Minibinder mutations against Halotalea alkalilenta cellulose synthase

An aspartate in a loop between two strands supplied the charge at an otherwise uncharged site on cellulose synthase from Halotalea alkalilenta. The binder was a 65-residue helical miniprotein. All structures and binding effects described here were computed, and none was measured.

Target sequence: MAQSEAALAETISRYHADRRRQGGWLELVALLGDELCASVGEEDAEAFFRHVGSCLADRQPLPSQGTLGELEAALNRLLAELDWGFCRLSAKSDAILIQHYELPSPRSPAPSWERLSTALLSGLFETWINGQGGSARVTALAEVEAGGRAFSYG

Starting binder: SAKDQFRLLRLFTPEEVYRFLLNNYRKGRITEEDIEEIAEAFREDGDQERIAEVAEELLREIRSQ

Computed backbone of the complex, before any changes:
Amino acid sequence: MAQSEAALAETISRYHADRRRQGGWLELVALLGDELCASVGEEDAEAFFRHVGSCLADRQPLPSQGTLGELEAALNRLLAELDWGFCRLSAKSDAILIQHYELPSPRSPAPSWERLSTALLSGLFETWINGQGGSARVTALAEVEAGGRAFSYG
Amino acid sequence: SAKDQFRLLRLFTPEEVYRFLLNNYRKGRITEEDIEEIAEAFREDGDQERIAEVAEELLREIRSQ
Repeated sequence: MAQSEAALAETISRYHADRRRQGGWLELVALLGDELCASVGEEDAEAFFRHVGSCLADRQPLPSQGTLGELEAALNRLLAELDWGFCRLSAKSDAILIQHYELPSPRSPAPSWERLSTALLSGLFETWINGQGGSARVTALAEVEAGGRAFSYG
Repeated sequence: SAKDQFRLLRLFTPEEVYRFLLNNYRKGRITEEDIEEIAEAFREDGDQERIAEVAEELLREIRSQ
């Protein structure tokens, strides 16, 4: 019989060292998204994911920022806590351009994931930026290079 | 209100504020009166006078045409 306390401690330690961030939960959320689309249709599933993104932002309010660079850095700190990539913010002549990169993708097939995660990010950025004193909408733009996603606030 | 919609201008540099207001004015999204309201609102917000100054500069430019 192996010495149970030392063996268990080593097993627990190895378990934590071997864990990959977001592997199991991402797969479950992506499957939930596919099943939601099947149950209520893609438009309603998108609206729900957008709403969840807004709720998530509400749980992580930011104090007022003084520059766009400060806002970007603060949003990137929050995204890093979620392990959800990073963003860049740019002032344009009629909007704030949001570019987001490196959102994790599920390993298993998830045909709705890109659509639903884009909706989620839209709600998240909209609520975060409106928390700084705006009232505009975030809309997803057409595909962008380098696997990134672009959004317009405004 | 216009003040609420443009509170985010504090995040922009003065040059970015000028271009943003000018573009929205040229597109008809804001009027000369709106720009006056923006200038007044940011004057009342004591640490945002630089935005008020940019809006007033734009008004002067518009009125000189």

In the starting model, the binder's first helix placed L8 against target Q132, G133, G134 and Y153. Binder R10 hydrogen-bonded to target S64, Q65 and Q132, while L11 lay along target Q65 to L68, with a backbone hydrogen bond to L68. Binder F12 and E16 met target A91, and F12 also reached I96. Binder F20 and N23 rested on the loop containing the aspartate, target D94, which formed salt bridges with binder K27 and R29.

Each trial mutated the template, meaning the best design up to then, and was compared with it. Below, residues numbered under 64 belong to the binder and the rest to the target.

Trial 1 examined Q5->G + L8->I + D47->E, and the predicted result was parity with the template, which was retained. In helix 1, I8 traded leucine's contacts with target G134 and Y153 for I129 and a backbone hydrogen bond to G133, perhaps an even exchange. G5 only grazed the target, and position 47 stayed clear of it.

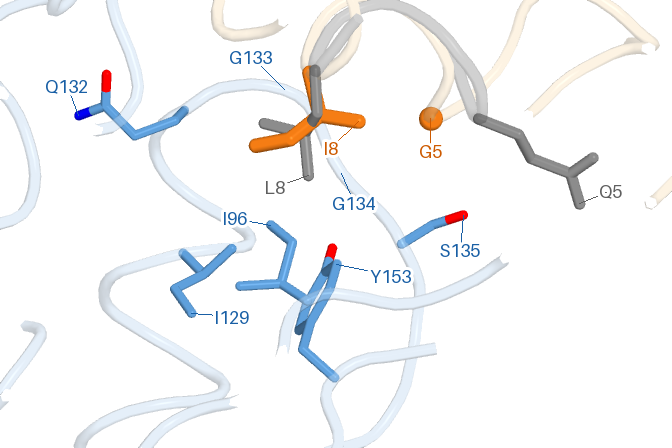
L8->I and Q5->G near target I129, Q132, G133 and Y153, with old side chains in gray, new ones in orange and target residues in blue. The close-ups each come from a single predicted structure, whose polar contacts are dashed; the description keeps to bonds found in a majority of the models.

In trial 2, the model indicated that Q5->G + F6->Y + N24->R probably enhanced recognition of the target. N24 in helix 2 had only skimmed the D94 loop, whereas R24 lay against D94 and hydrogen-bonded to its backbone. A long, positive side chain plausibly suited this acidic spot, though it was not tested alone. G5 and Y6 made only faint contact, and L8 picked up I129. This variant became the template.

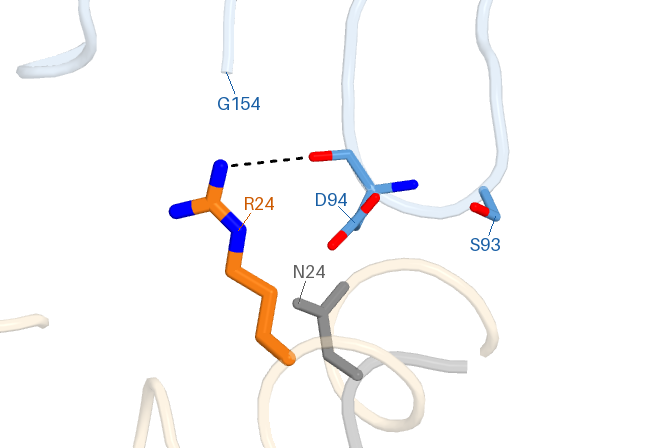
N24->R beside target S93, D94 and G154.

Trial 3, L8->T, gave a binder predicted to be far looser than the template. Leucine had reached target I129, Q132, G134 and Y153 and made a backbone hydrogen bond to G133; threonine kept only Q132. It was probably too small and polar to cover this surface, and it was discarded.

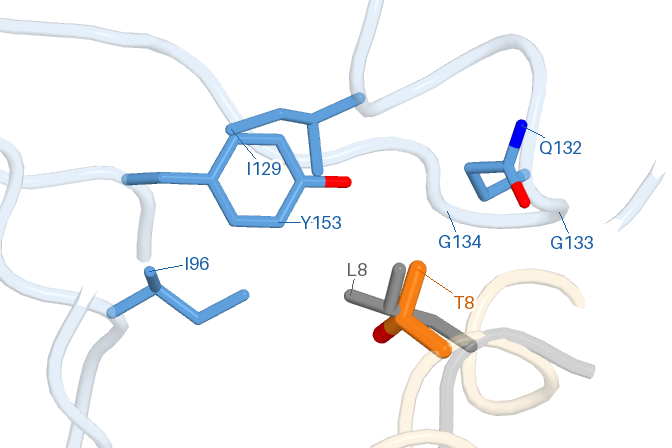
L8->T with target I129, Q132, G133 and Y153.

Once R10->L + F12->S + F20->N was introduced in trial 4, the predicted interaction weakened sharply, and the binder could not be placed reliably. Leucine could not supply R10's side-chain hydrogen bonds to Q65 and Q132, and serine lacked the ring that had covered L68, A91 and I96. The ring resting on D94 also went. Any of these losses could have contributed, and the template stood.

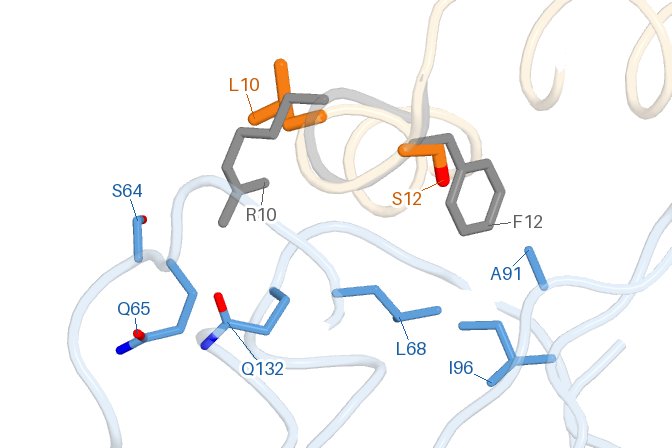
R10->L and F12->S overlaid on the template's pose, near target Q65, L68, I96 and Q132.

Trial 5 examined L8->G + R10->S + F12->V + R29->K, and the result was a large predicted loss, with no dependable binding mode. The side chains that had met I129, Q132 and I96 all shrank together, probably leaving too little to hold the first helix. R29 had been only marginally in contact in this template. None of the mutations was kept.

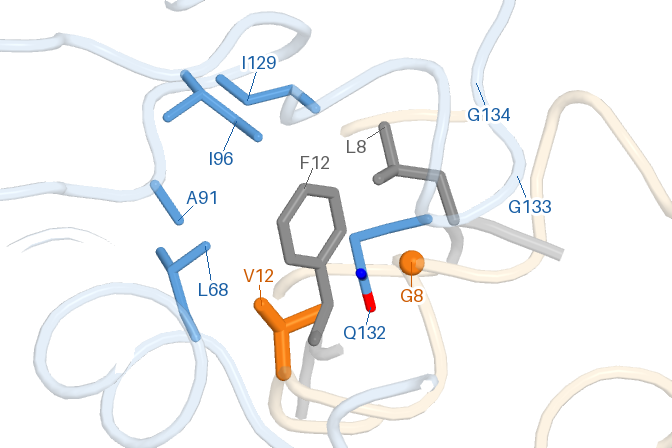
L8->G and F12->V overlaid on the template's pose, near target L68, I96, I129 and Q132.

According to the model, R10->T + L11->A + E16->F in trial 6 probably impaired recognition severely, leaving the binder's placement uncertain. Alanine removed most of the side chain that had lain along target Q65 to L68, and threonine lacked arginine's reach. Phenylalanine also replaced the glutamate beside A91, so the causes could not be separated. The template was unchanged.

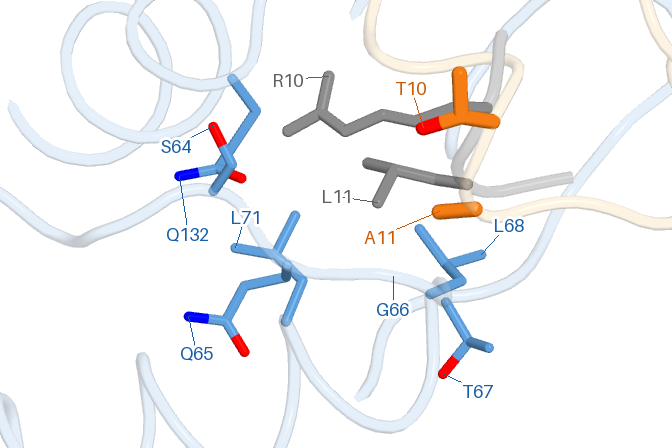
L11->A and R10->T overlaid on the template's pose, near target Q65, T67, L68 and Q132.

Trial 7, L8->I + N23->A, gave a binder likely to be tighter than the template. I8 kept I129, Q132 and the backbone bond to G133 but gave up G134 and Y153. A23 rested on D94 as asparagine had. Alanine may have steadied helix 2, but the contacts did not explain the gain. Both mutations were carried forward.

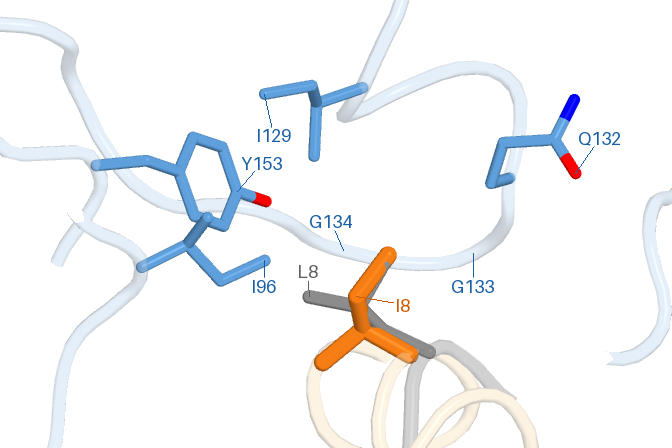
L8->I with target I129, Q132, G133 and Y153.

With K3->A in trial 8, the modelled interaction persisted essentially unaltered. Neither residue at this position near the N-terminus held any lasting contact. Elsewhere, F20 and A23 engaged S93 while R24 lost a salt bridge to D94, with no evident net effect. The template kept K3.

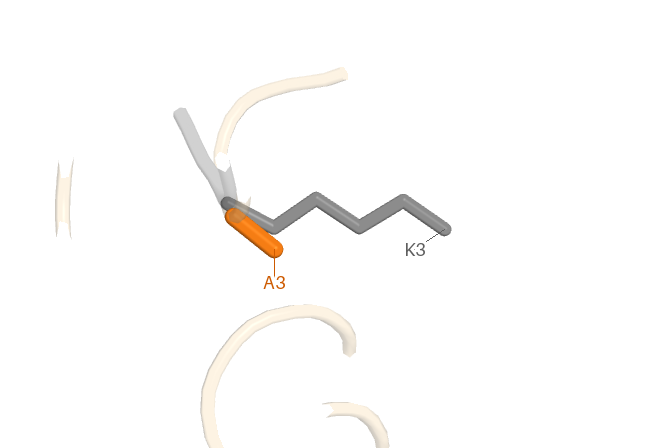
K3->A, with no target residue close enough to be drawn.

Trial 9 examined Y6->I + E16->D + F20->Y + R29->E, and the predicted result was a loss relative to the template. D16 and Y20 kept the contacts with A91 and D94, and position 6 stayed peripheral. E29, however, put a negative charge near D94 in place of a salt bridge, and R24 lost its hydrogen bond and salt bridge there too. Repulsion was a plausible but unisolated cause. The set was dropped.

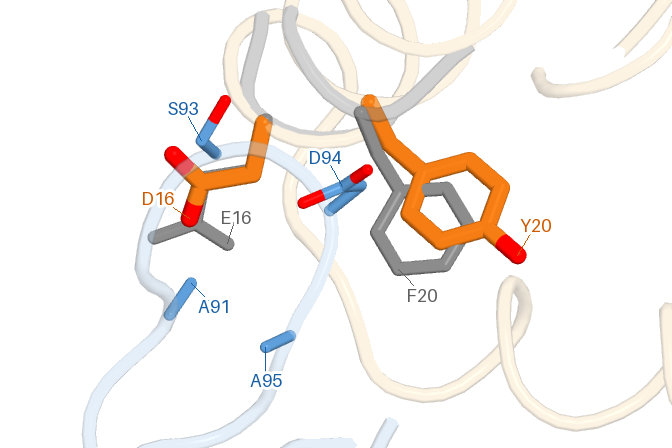
F20->Y and E16->D beside target A91, S93, D94 and A95.

In trial 10, the model suggested that Y6->I + D45->S + Q48->A + R50->Y probably improved recognition. Position 6 still just brushed G133, and the other mutated positions, in and between helices 3 and 4, stayed off the target. Binder D4 gained a hydrogen bond to S135 and I8 reached G134, while L11 lost G66. Any benefit was presumably indirect. The variant became the template.

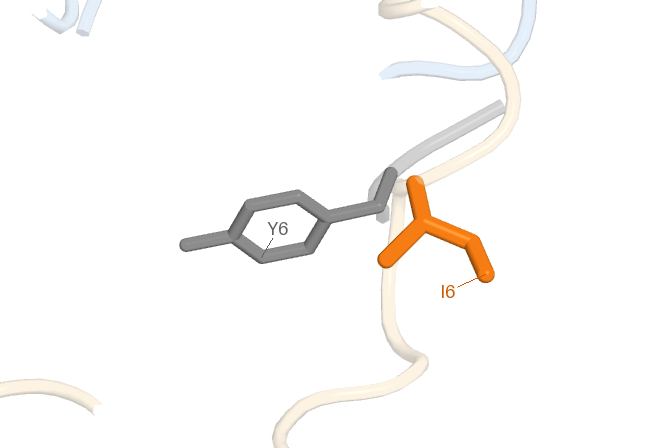
Y6->I, with no target residue close enough to be drawn.

Trial 11, G5->L + R10->S + L11->F + R24->N, gave a binder expected to be much looser, with no trustworthy placement. Phenylalanine may have fitted poorly where L11 had met Q65, T67 and L68, and asparagine could not keep R24's salt bridge to D94. G5 and R10 had made only light contact in this template, which was retained.

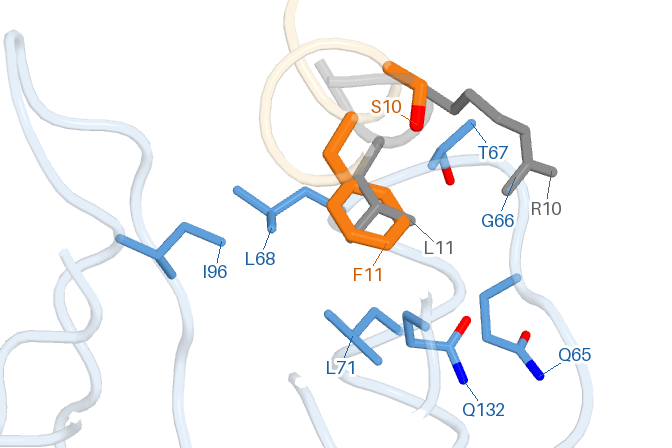
L11->F and R10->S near target Q65, T67, L68 and Q132.

Once I8->Y was introduced in trial 12, the predicted interaction strengthened. Tyrosine left I129 but spread across target I96, Q132, G133, G134 and Y153, and its backbone hydrogen bond moved from G133 to Q132. Binder L11 also reached L71. The broad ring probably covered the glycine-rich loop and its hydrophobic neighbours better than isoleucine had. Y8 was carried forward.

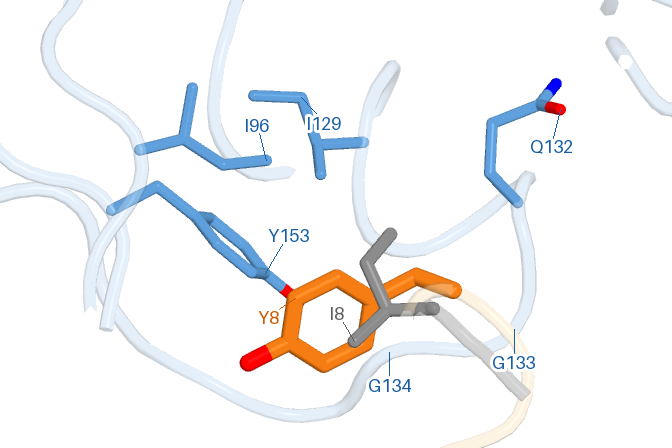
I8->Y with target I96, I129, Q132, G133, G134 and Y153.

Trial 13 examined E16->G + F20->Y + A23->G, and the computed result was a large loss. G16 no longer met A91 and G23 left D94, although Y20 added A95. L11 also lost L71. Besides removing contacts, the glycines may have destabilized helix 2. The template stood.

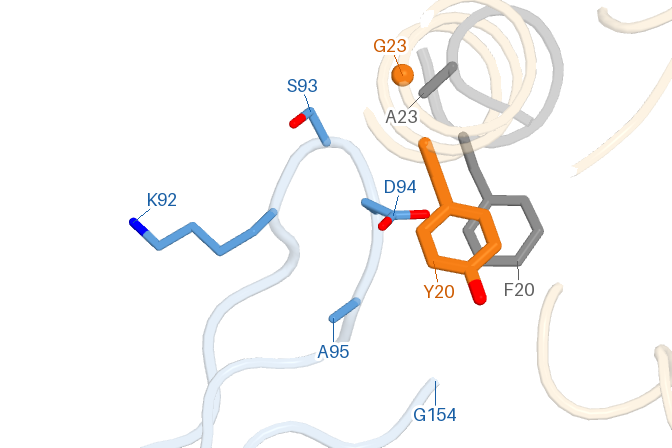
F20->Y and A23->G beside target S93, D94 and A95.

By the model's account, Y8->L + T13->S + Y50->E + I51->V in trial 14 probably impaired recognition greatly. Leucine regained I129 but lost I96, G133 and the backbone bond to Q132, and binder R7 lost its backbone bond to G133. This fitted a preference for tyrosine, although the other mutations, all away from the target, could have affected the fold. None was kept.

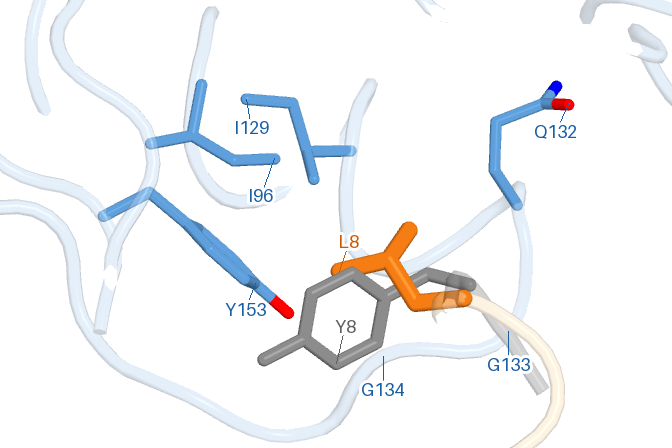
Y8->L with target I96, I129, Q132, G133 and Y153.

Trial 15, R7->T + E16->L, gave a binder predicted to be far looser than the template. T7 kept the backbone bond to G133 and hydrogen-bonded to it through the side chain, where arginine had lain against it. L16 still met A91. L11 lost L71 and R24 lost its salt bridge, but such modest shifts did not account for so large a drop. The pair was dropped.

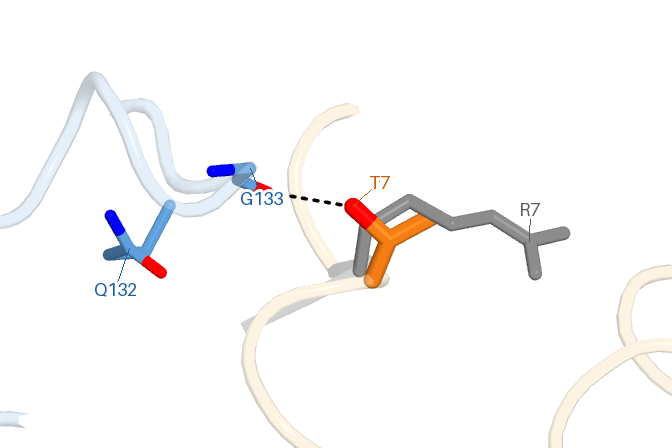
R7->T beside target Q132 and G133.

After R29->A in trial 16, the computed interaction remained about the same. This loop position lost its salt bridge to D94 and all steady contact, so the bridge appeared dispensable, perhaps because binder R24 and K27 already paired with that charge. The template kept R29.

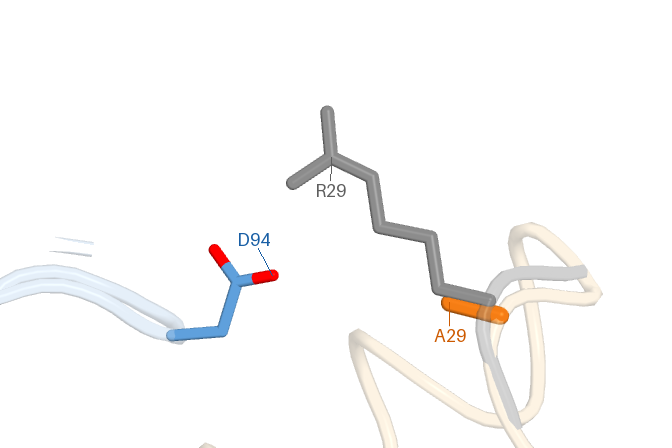
R29->A beside target D94.

Trial 17 examined Y8->V + R10->F + R24->P, and the result was a steep predicted loss, with no reliable docking. Valine lacked tyrosine's breadth, and phenylalanine could not reproduce R10's hydrogen bonds to Q65 and Q132. Proline removed a charge beside D94 and may have distorted helix 2. The template was retained.

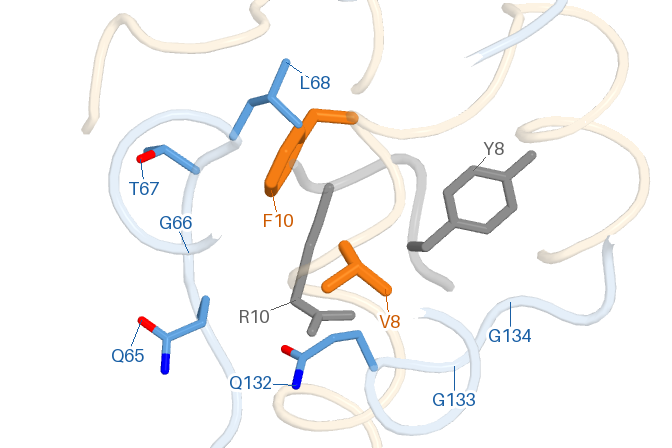
Y8->V and R10->F near target Q65, L68, Q132 and G133.

In trial 18, the model indicated that G5->Q + R10->N + F12->W + F20->S probably impaired recognition badly, leaving the binding mode unresolved. Asparagine was perhaps too short to span Q65 and Q132, and tryptophan too bulky for the space among L68, A91 and I96. Serine removed the ring on D94, while position 5 had been peripheral. The variant was discarded.

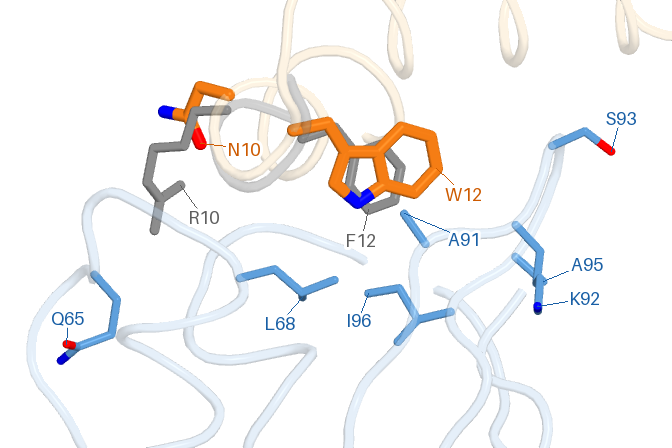
F12->W and R10->N near target Q65, L68, A91 and I96.

The best design overall came from trial 12. It carried Q5->G + F6->I + L8->Y + N23->A + N24->R + D45->S + Q48->A + R50->Y relative to the start and was predicted to bind far better, with a confidently modelled interface.

Final binder: SAKDGIRYLRLFTPEEVYRFLLARYRKGRITEEDIEEIAEAFRESGDAEYIAEVAEELLREIRSQ

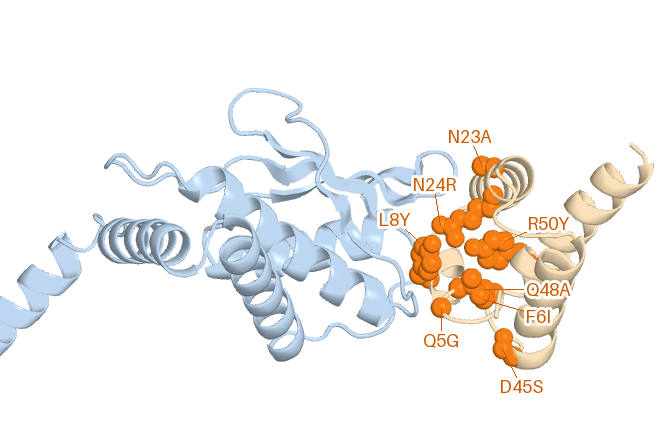
The final complex, with the target in pale blue, the binder in pale orange and side chains that differ from the start as orange spheres.

The predictions favored a broad aromatic side chain at binder position 8, covering target I96, Q132 to G134 and Y153. This was the best-isolated preference: tyrosine improved on isoleucine, and threonine fell far below leucine. They also favored keeping R10 for hydrogen bonds to Q65 and Q132, L11 against Q65, T67, L68 and L71, and F12 against L68, A91 and I96. Every variant altering any of these three lost its reliable placement, although none was mutated alone.

Around target D94, the predictions favored positive side chains at binder positions 24 and 27, supported by F20 and A23, while R29 was optional. R7 beside G133 and E16 beside A91 seemed worth keeping, on evidence from combined mutations only. The changes to avoid were a small residue at position 8 and, more tentatively, a negative charge near D94 or glycine or proline in helix 2.